# Side-chain replacements in a minibinder against a *Helicobacter pylori* tetratricopeptide repeat protein

The target is a tetratricopeptide repeat protein from *Helicobacter pylori*.

Target sequence: GCGNLGVLYQKGEVVEKDLTKAAYFYSKACGLNNGGGCSGLGFLYKSGKGVKQDLKKATQSYSKACDLNNGGGCGNLGVLYQKGEVVEKDLTKAAYFYSKACGLNNGGGCSGLGFLYKSGKGVKQDLIKATQYLSKACDLKYGRGCNDLGELYYNGEDVEKNLIKAAQYISKACKLGDQKACEVLKEK

Starting binder sequence: MSRKSRRERRRRFARRLFRILVRMYERLEEMREKRGSDDDESNEEYRKLLERFLRLAQILNALLNQ

Backbone model:
């Protein structure tokens, strides 16, 4: 459908990359209540690629994606509330949207929620819950989730210190492309 | 040397040891993926590296619990 055409033009793997066409097809898909199209449109409005940057339209597109049960839309909306650069910062809302994203098996949402529980920001600190959500993020192949889980095992706070598990998760995080984990492996 | 300075040096040293531990883990995984032969030298090399890996983990754990 139109959402798939948006992805093809955004990636440029099968057709010549064209972000203006990506935005057009994402907009059509979102108008037809395709959550993936809404999420893609939100990204383009946030980045100003293929359309003039419009942070309010980015937020509206992500919100519609999340209402349509698109995990990426929920996760990105959570990021906006966590950073407070586009909408007024609200860590309670960030936790809510990350929780919804994680329930939709979005690894970024699980990782974001795990981070909030690890730090006690927007929720009461709970390292057991942080471990659970970061483990789910890592199982979903989200590298930052693996990295943060490895850090919990390295530090041994509320989870038993386990340097073998820490090494396993840091290795996995780097293989999944997490830059922070890969920096651990670089000699300085 | 102050207590703060000694703690910082110990933490830096621990991070270096942890990097080595991760690299040993990765080498062990690489060797495990390639094991399928009855080559005694390859199996002995794996066992020796595994022993060093486990010992390093114990040393690092003791260092971090000081």
């Amino acid at each position: 459908g139109c959402g798939n055409l948006g992805v093809l033009y955004q990636k440029g793997e099968v057709v010549e990359k064209d972000l203006t066409k990506a935005a057009y097809f994402y907009s059509k898909a979102c108008g037809l209540n395709n959550g993936g199209g809404c999420s893609g449109l939100g990204f383009l409005y946030k980045s100003g690629k293929g359309v003039k940057q419009d942070l309010k339209k980015a937020t509206q597109s992500y919100s519609k994606a999340c209402d349509l049960n698109n995990g990426g839309g929920c996760g990105n909306l959570g990021v906006l509330y966590q950073k407070g650069e586009v909408v007024e910062k609200d860590l309670t809302k960030a936790a809510y949207f990350y929780s919804k994203a994680c329930g939709l098996n979005n690894g970024g949402g699980c990782s974001g929620l795990g981070f909030l529980y690890k730090s006690g920001k927007g929720v009461k600190q709970d390292l057991i819950k942080a471990t659970q959500y970061l483990s789910k993020a890592c199982d979903l192949k989200y590298g930052r989730g693996c990295n943060d889980l490895g850090e919990l095992y390295y530090n041994g706070e509320d989870v038993e210190k386990n340097l073998i598990k820490a090494a396993q998760y840091i290795s996995k995080a780097c293989k999944l492309g997490d830059q922070k984990a890969c920096e651990v492996l670089k000699e300085k | 040397m102050s207590r703060k300075s000694r703690r910082e040096r110990r933490r830096r040293f621990a991070r270096r040891l942890f990097r080595i531990l991760v690299r040993m883990y990765e080498r062990l995984e690489e060797m495990r993926e390639k094991r399928g032969s009855d080559d005694d030298e390859s199996n002995e090399e794996y066992r020796k590296l595994l022993e060093r890996f486990l010992r390093l983990a114990q040393i690092l754990n003791a260092l971090l619990n000081q």

All structures and binding effects described here are predicted by computation, and none has been measured in the laboratory.

## The middle of helix 1 and the end of helix 2

The first variant carries Y25L in the binder's helix 1, and its predicted affinity falls. Tyr25 lies against target Gln168 and Ser171, whereas leucine keeps Gln168 and reaches target Ala167 in place of Ser171. The broad aromatic ring may cover this part of the target helix better than a shorter, branched side chain. The starting design remains the baseline.

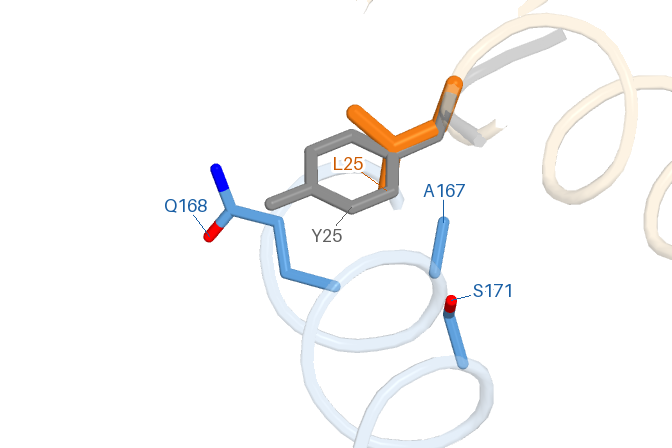
Y25L beside target Ala167, Gln168 and Ser171, with the old side chain in gray, the new one in orange and the target's residues in blue. Here and below, any dashes link polar atoms that lie close in one sampled model; a bond that most other predictions lack is treated as absent in the text.

With V22Q, one turn earlier, the design is expected to be a far weaker binder. Val22 sits against target Ala167, Ser171 and Leu185, but the glutamine variant cannot be placed reliably on the target. A longer, polar side chain probably fits poorly in this largely nonpolar space.

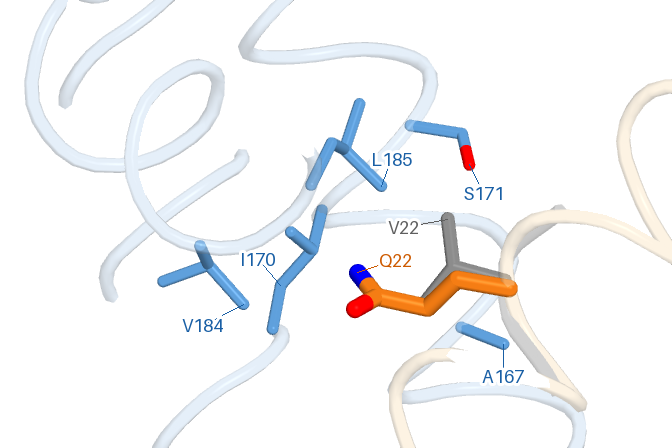
V22Q among target Ala167, Ile170, Ser171, Val184 and Leu185.

The replacement N65D, at the end of helix 2, leaves predicted affinity about the same. Asn65 only grazes target Lys161, while aspartate forms a salt bridge with it, and binder Arg19 loses its contact with target Glu187. An exposed charge pair often gains little over the same groups solvated by water, which may apply here. The baseline keeps asparagine.

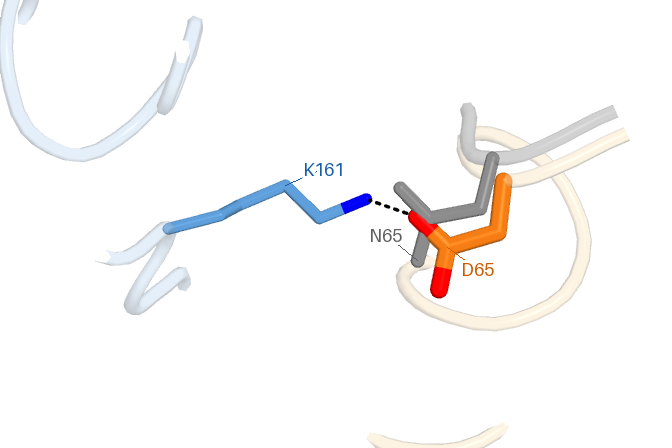
N65D beside target Lys161.

Combining V22A in helix 1 with L60I in helix 2 produces no appreciable change in predicted affinity. Alanine retains target Ala167 but gives up Ser171 and Leu185, while isoleucine meets target Leu163 as leucine does. Binder Arg15 gains a salt bridge to target Glu151 and contact with Tyr154. Binder Arg19 trades target Leu185 and Glu187 for a hydrogen bond to the Glu183 backbone, and binder Leu21 leaves target Ala167. These gains and losses may cancel, and the pair is not carried forward.

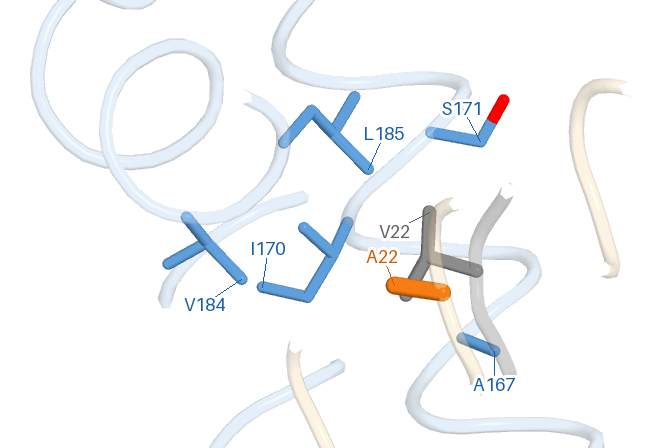
V22A among target Ala167, Ile170, Ser171, Val184 and Leu185.

## The body of helix 2

Predicted affinity rises with L50Y. Neither leucine nor tyrosine at this helix 2 position makes a lasting contact with the target, so the contacts do not explain the result. An effect on the binder's own helices is possible. This variant becomes the baseline.

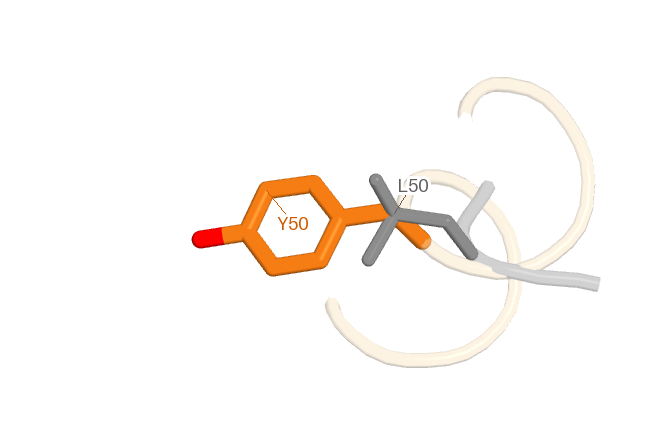
L50Y, with no target residue near enough to be drawn.

When L60I is made alone on that baseline, the design is expected to be a stronger binder. Both side chains rest on target Leu163, but isoleucine branches closer to the backbone and may alter how the helices settle. Binder Arg15 again gains contacts with target Glu151 and Tyr154, and binder Arg19 shifts from target Leu185 to Val184. The result suggests that V22A offsets a benefit of L60I in the earlier pair, although the baselines differ. Ile60 is carried forward with Tyr50.

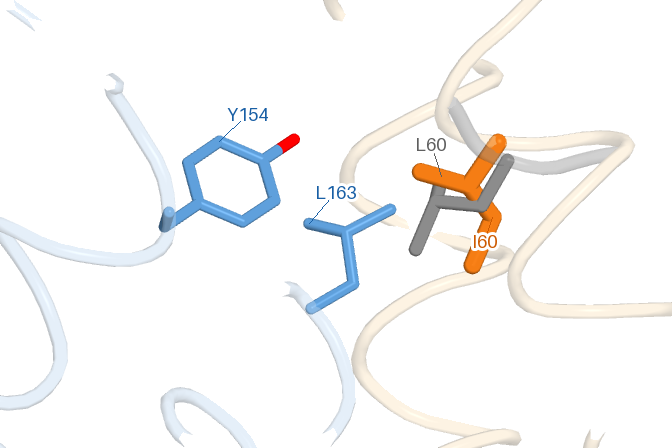
L60I beside target Tyr154 and Leu163.

## The arginine-rich stretch of helix 1 and accompanying positions

Together, R19Y and N65A leave predicted affinity essentially level. Arg19 touches target Val184 and Glu187, of which tyrosine keeps only Val184. Alanine removes the hydrogen bond that Asn65 makes to target Lys161 in this baseline, and binder Leu21 loses target Ala167. These contacts seem dispensable, unless the replacements compensate for each other. Neither is retained.

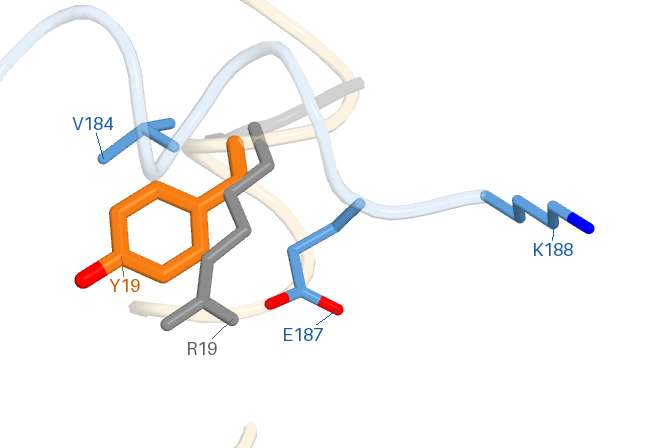
R19Y near target Val184, Glu187 and Lys188.

The R15I variant is expected to bind about as well as the baseline. Arg15 pairs with target Glu151 and lies along Tyr154, whereas isoleucine has no charge and scarcely reaches the ring. Binder Val22 also loses contact with target Ile170. The salt bridge therefore appears to contribute little, and is unlikely to be the main reason for the gain from L60I. Arg15 stays.

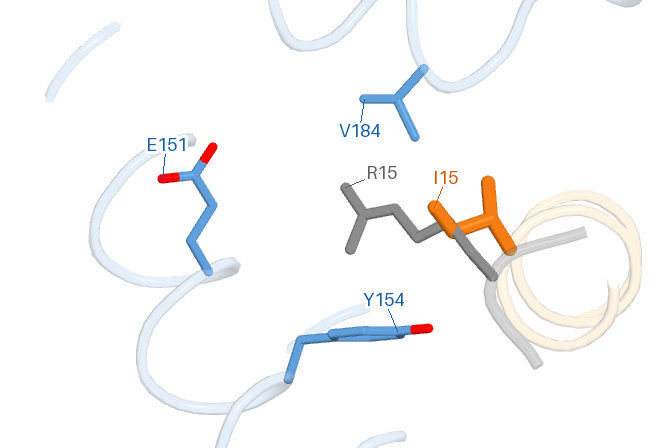
R15I near target Glu151, Tyr154 and Val184.

Reversing the neighbouring charge with R16E makes little difference to predicted affinity. Arg16 only brushes target Lys188, and glutamate makes no persistent target contact despite being complementary in charge. Binder Arg19 gains a hydrogen bond to the backbone of target Glu183. Position 16 is probably too peripheral for its charge to matter, and the baseline is unchanged.

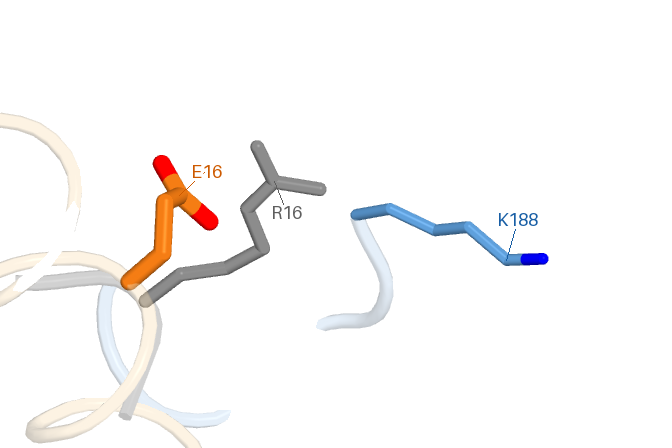
R16E near target Lys188.

When R15I is paired with Y25Q, predicted affinity falls. Ile15 again lacks the salt bridge to target Glu151 and hardly meets Tyr154. Gln25, like leucine before it, touches target Ala167 and Gln168 but not Ser171. Because R15I alone is neutral, the loss probably comes from position 25, where neither an aliphatic nor a polar side chain has matched the tyrosine ring.

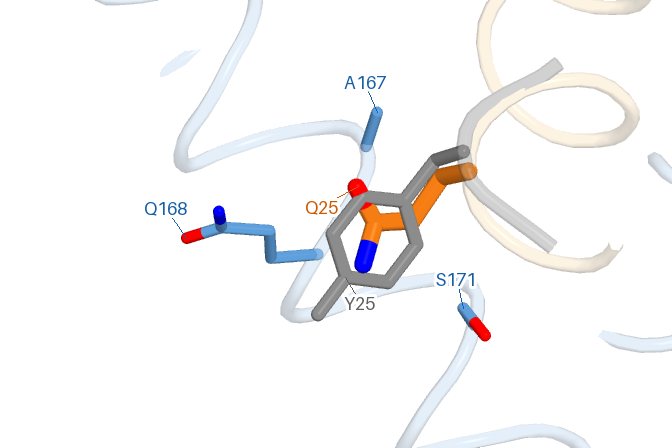
Y25Q beside target Ala167, Gln168 and Ser171.

A14Q is expected to give a weaker binder. Alanine and glutamine both make only glancing contact with target Tyr154, but the surrounding interface shifts. Binder Arg15 loses target Glu151 and Tyr154, and binder Val22 loses target Ile170, while binder Arg19 and Leu64 gain target Leu185 and Leu163, respectively. R15I tolerates similar losses, so they may be signs of a less favorable fit rather than its cause.

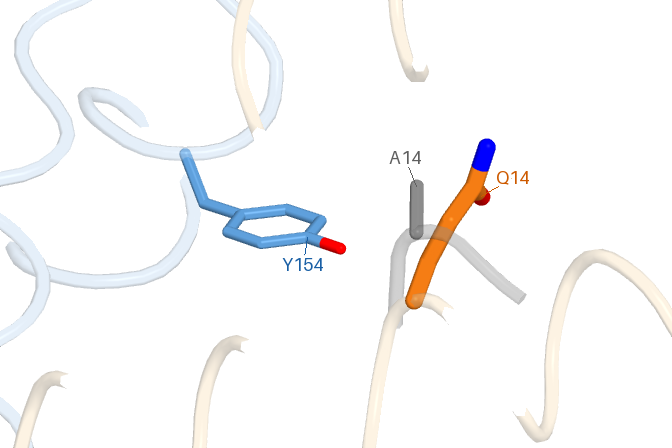
A14Q beside target Tyr154.

With A14L at the same position, predicted affinity falls sharply. Leucine also does no more than skim target Tyr154. Binder Arg15 again disengages, Arg19 moves from target Val184 to Leu185, and binder Leu64 gains target Leu163. Since polar and nonpolar replacements both fare worse than alanine, size is the likely difficulty, although the contacts do not show why leucine costs more. Ala14 is kept.

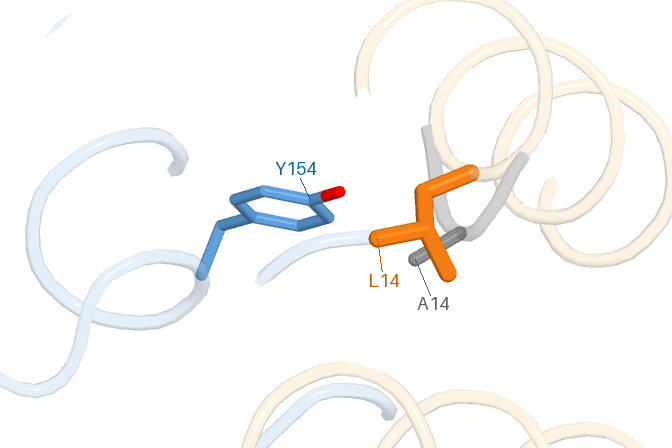
A14L beside target Tyr154.

Predicted affinity holds steady with R19N. Like arginine, asparagine lies against target Val184, and it makes a hydrogen bond to target Glu187 where arginine simply rests against it. Binder Leu21 loses target Ala167. Together with the tyrosine variant, this suggests that position 19 accepts quite different side chains. The baseline retains arginine.

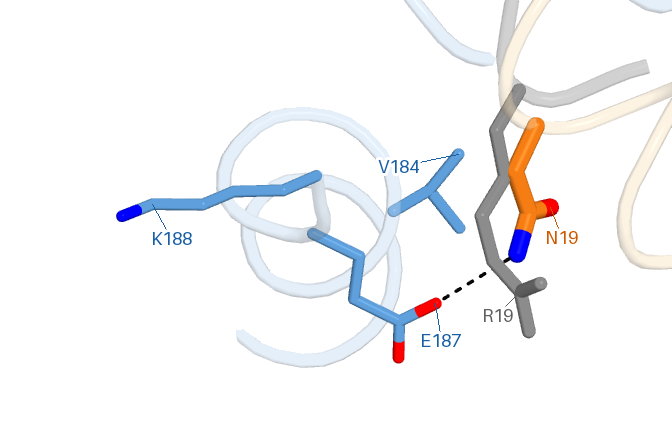
R19N near target Val184, Glu187 and Lys188.

## The face against the target helix from Leu163 to Ser171

The variant with L54F and N65Q, both in helix 2, is expected to be a weaker binder. Phenylalanine contacts target Ile164 just as Leu54 does, while glutamine reduces the hydrogen bond with target Lys161 to a marginal touch. Other variants at position 65 are neutral, which points toward the bulk of Phe54, but neither replacement is tested alone. Both are dropped.

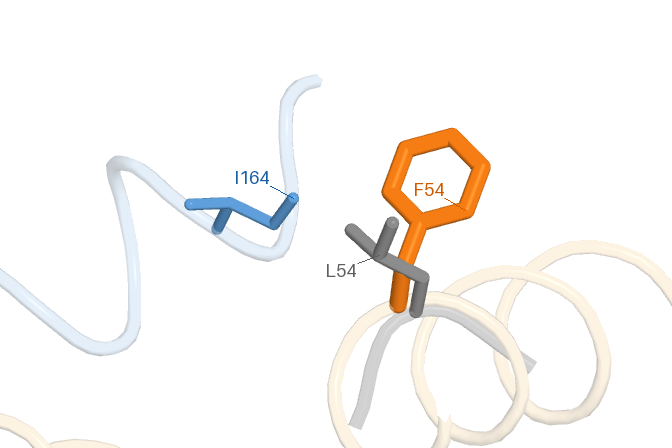
L54F beside target Ile164.

F18V together with L54I brings a large fall in predicted affinity. In the baseline, Phe18 spans target Tyr154, Ala166, Ala167 and Ile170, and Leu54 meets target Ile164. The variant has no dependable bound arrangement from which to read new contacts. Valine is plausibly too small to fill the space of the ring, though L54I may contribute.

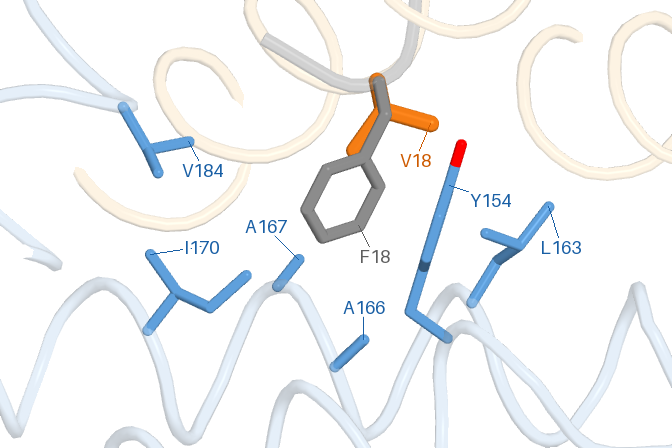
F18V among target Tyr154, Leu163, Ala166, Ala167, Ile170 and Val184.

A design with F18I and V22L is expected to bind far more weakly. Phe18 and Val22 lie a turn apart in helix 1 and share target Ala167 and Ile170. With both replaced, the binder's position on the target becomes uncertain. The new side chains are still hydrophobic, so shape seems to matter here, although the two effects cannot be separated.

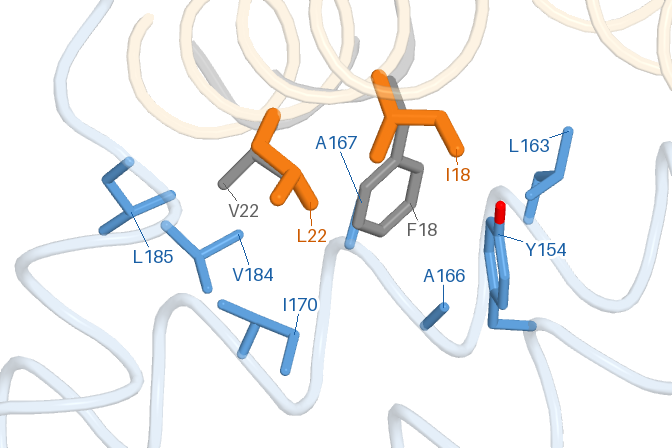
V22L and F18I among target Tyr154, Leu163, Ala166, Ala167, Ile170, Val184 and Leu185.

For F18Y with L64F, predicted affinity falls steeply. Phe18 and Leu64 both contact target Tyr154 in the baseline, and no reliable complex emerges for the variant. Burying a hydroxyl group in a nonpolar site could be costly, as could crowding Tyr154 with a larger residue at position 64. Either or both may be responsible, and the baseline stands.

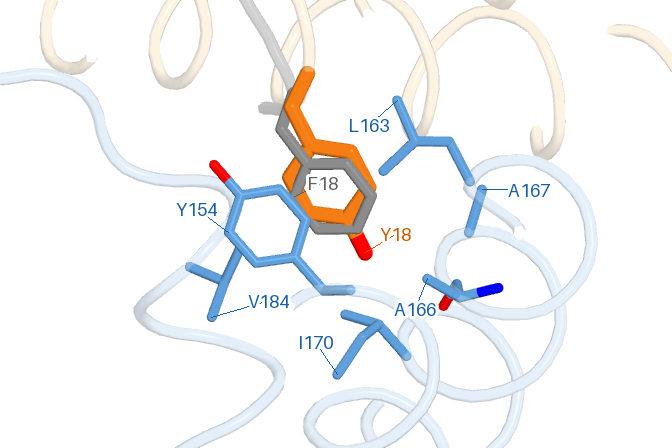
F18Y among target Tyr154, Leu163, Ala166, Ala167, Ile170 and Val184.

With E26Q in helix 1 and A57Q in helix 2, predicted affinity rises. Glu26 lies against target Ser171 and hydrogen-bonds to it, while glutamine preserves the bond and rests on target Leu185. Ala57 hardly reaches target Leu163 and Ile164, whereas the longer glutamine settles against Leu163. Binder Tyr25 gains target Ala167 as binder Leu21 loses it. Removing a charge beside a nonpolar surface and filling space near Leu163 could each help, but no variant separates them. Both replacements are kept.

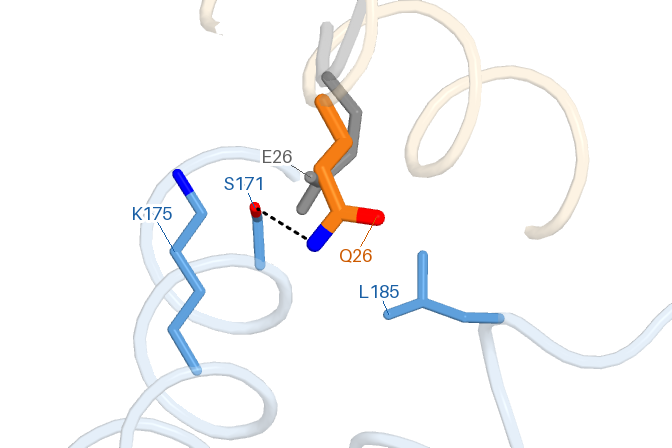
E26Q near target Ser171, Lys175 and Leu185.

## The resulting interface and the target's preferences

The best design overall carries E26Q, L50Y, A57Q and L60I, and is expected to be a far stronger binder than the starting design.

Final binder sequence: MSRKSRRERRRRFARRLFRILVRMYQRLEEMREKRGSDDDESNEEYRKLYERFLRLQQIINALLNQ

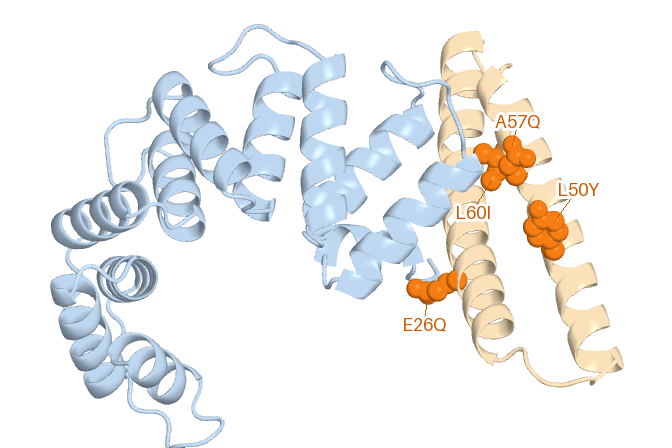
The whole final complex, with the target in pale blue, the binder in pale orange and the side chains that differ from the start as orange spheres.

The predictions favor a closely fitted, mostly nonpolar face against the target helix from Leu163 to Ser171 and the flanking Tyr154 and Leu185. On binder helix 1, this means phenylalanine at position 18, a compact residue such as valine at 22 and a tyrosine ring at 25, with a small alanine at 14. Every variant that changes Phe18 fares far worse, although each also carries another replacement.

On binder helix 2, Phe53 covers target Ile164, binder Gln57, Ile60 and Asn61 gather around target Leu163, and binder Leu64 meets target Tyr154. Isoleucine is favored over leucine at position 60. Glutamines at 26 and 57 are favored as a pair, with Gln26 maintaining the hydrogen bond to target Ser171. Tyrosine is also preferred at position 50, for reasons the contacts do not reveal.

The predictions argue against enlarging position 14, placing glutamine at 22 or removing the ring at 25, and less certainly against phenylalanine at 54 or 64. They are largely indifferent to the replacements tried at binder positions 15, 16 and 19, and to adding a salt bridge at 65. For this target, they favor side chains that fit the central surface over additional charge pairs at its edge.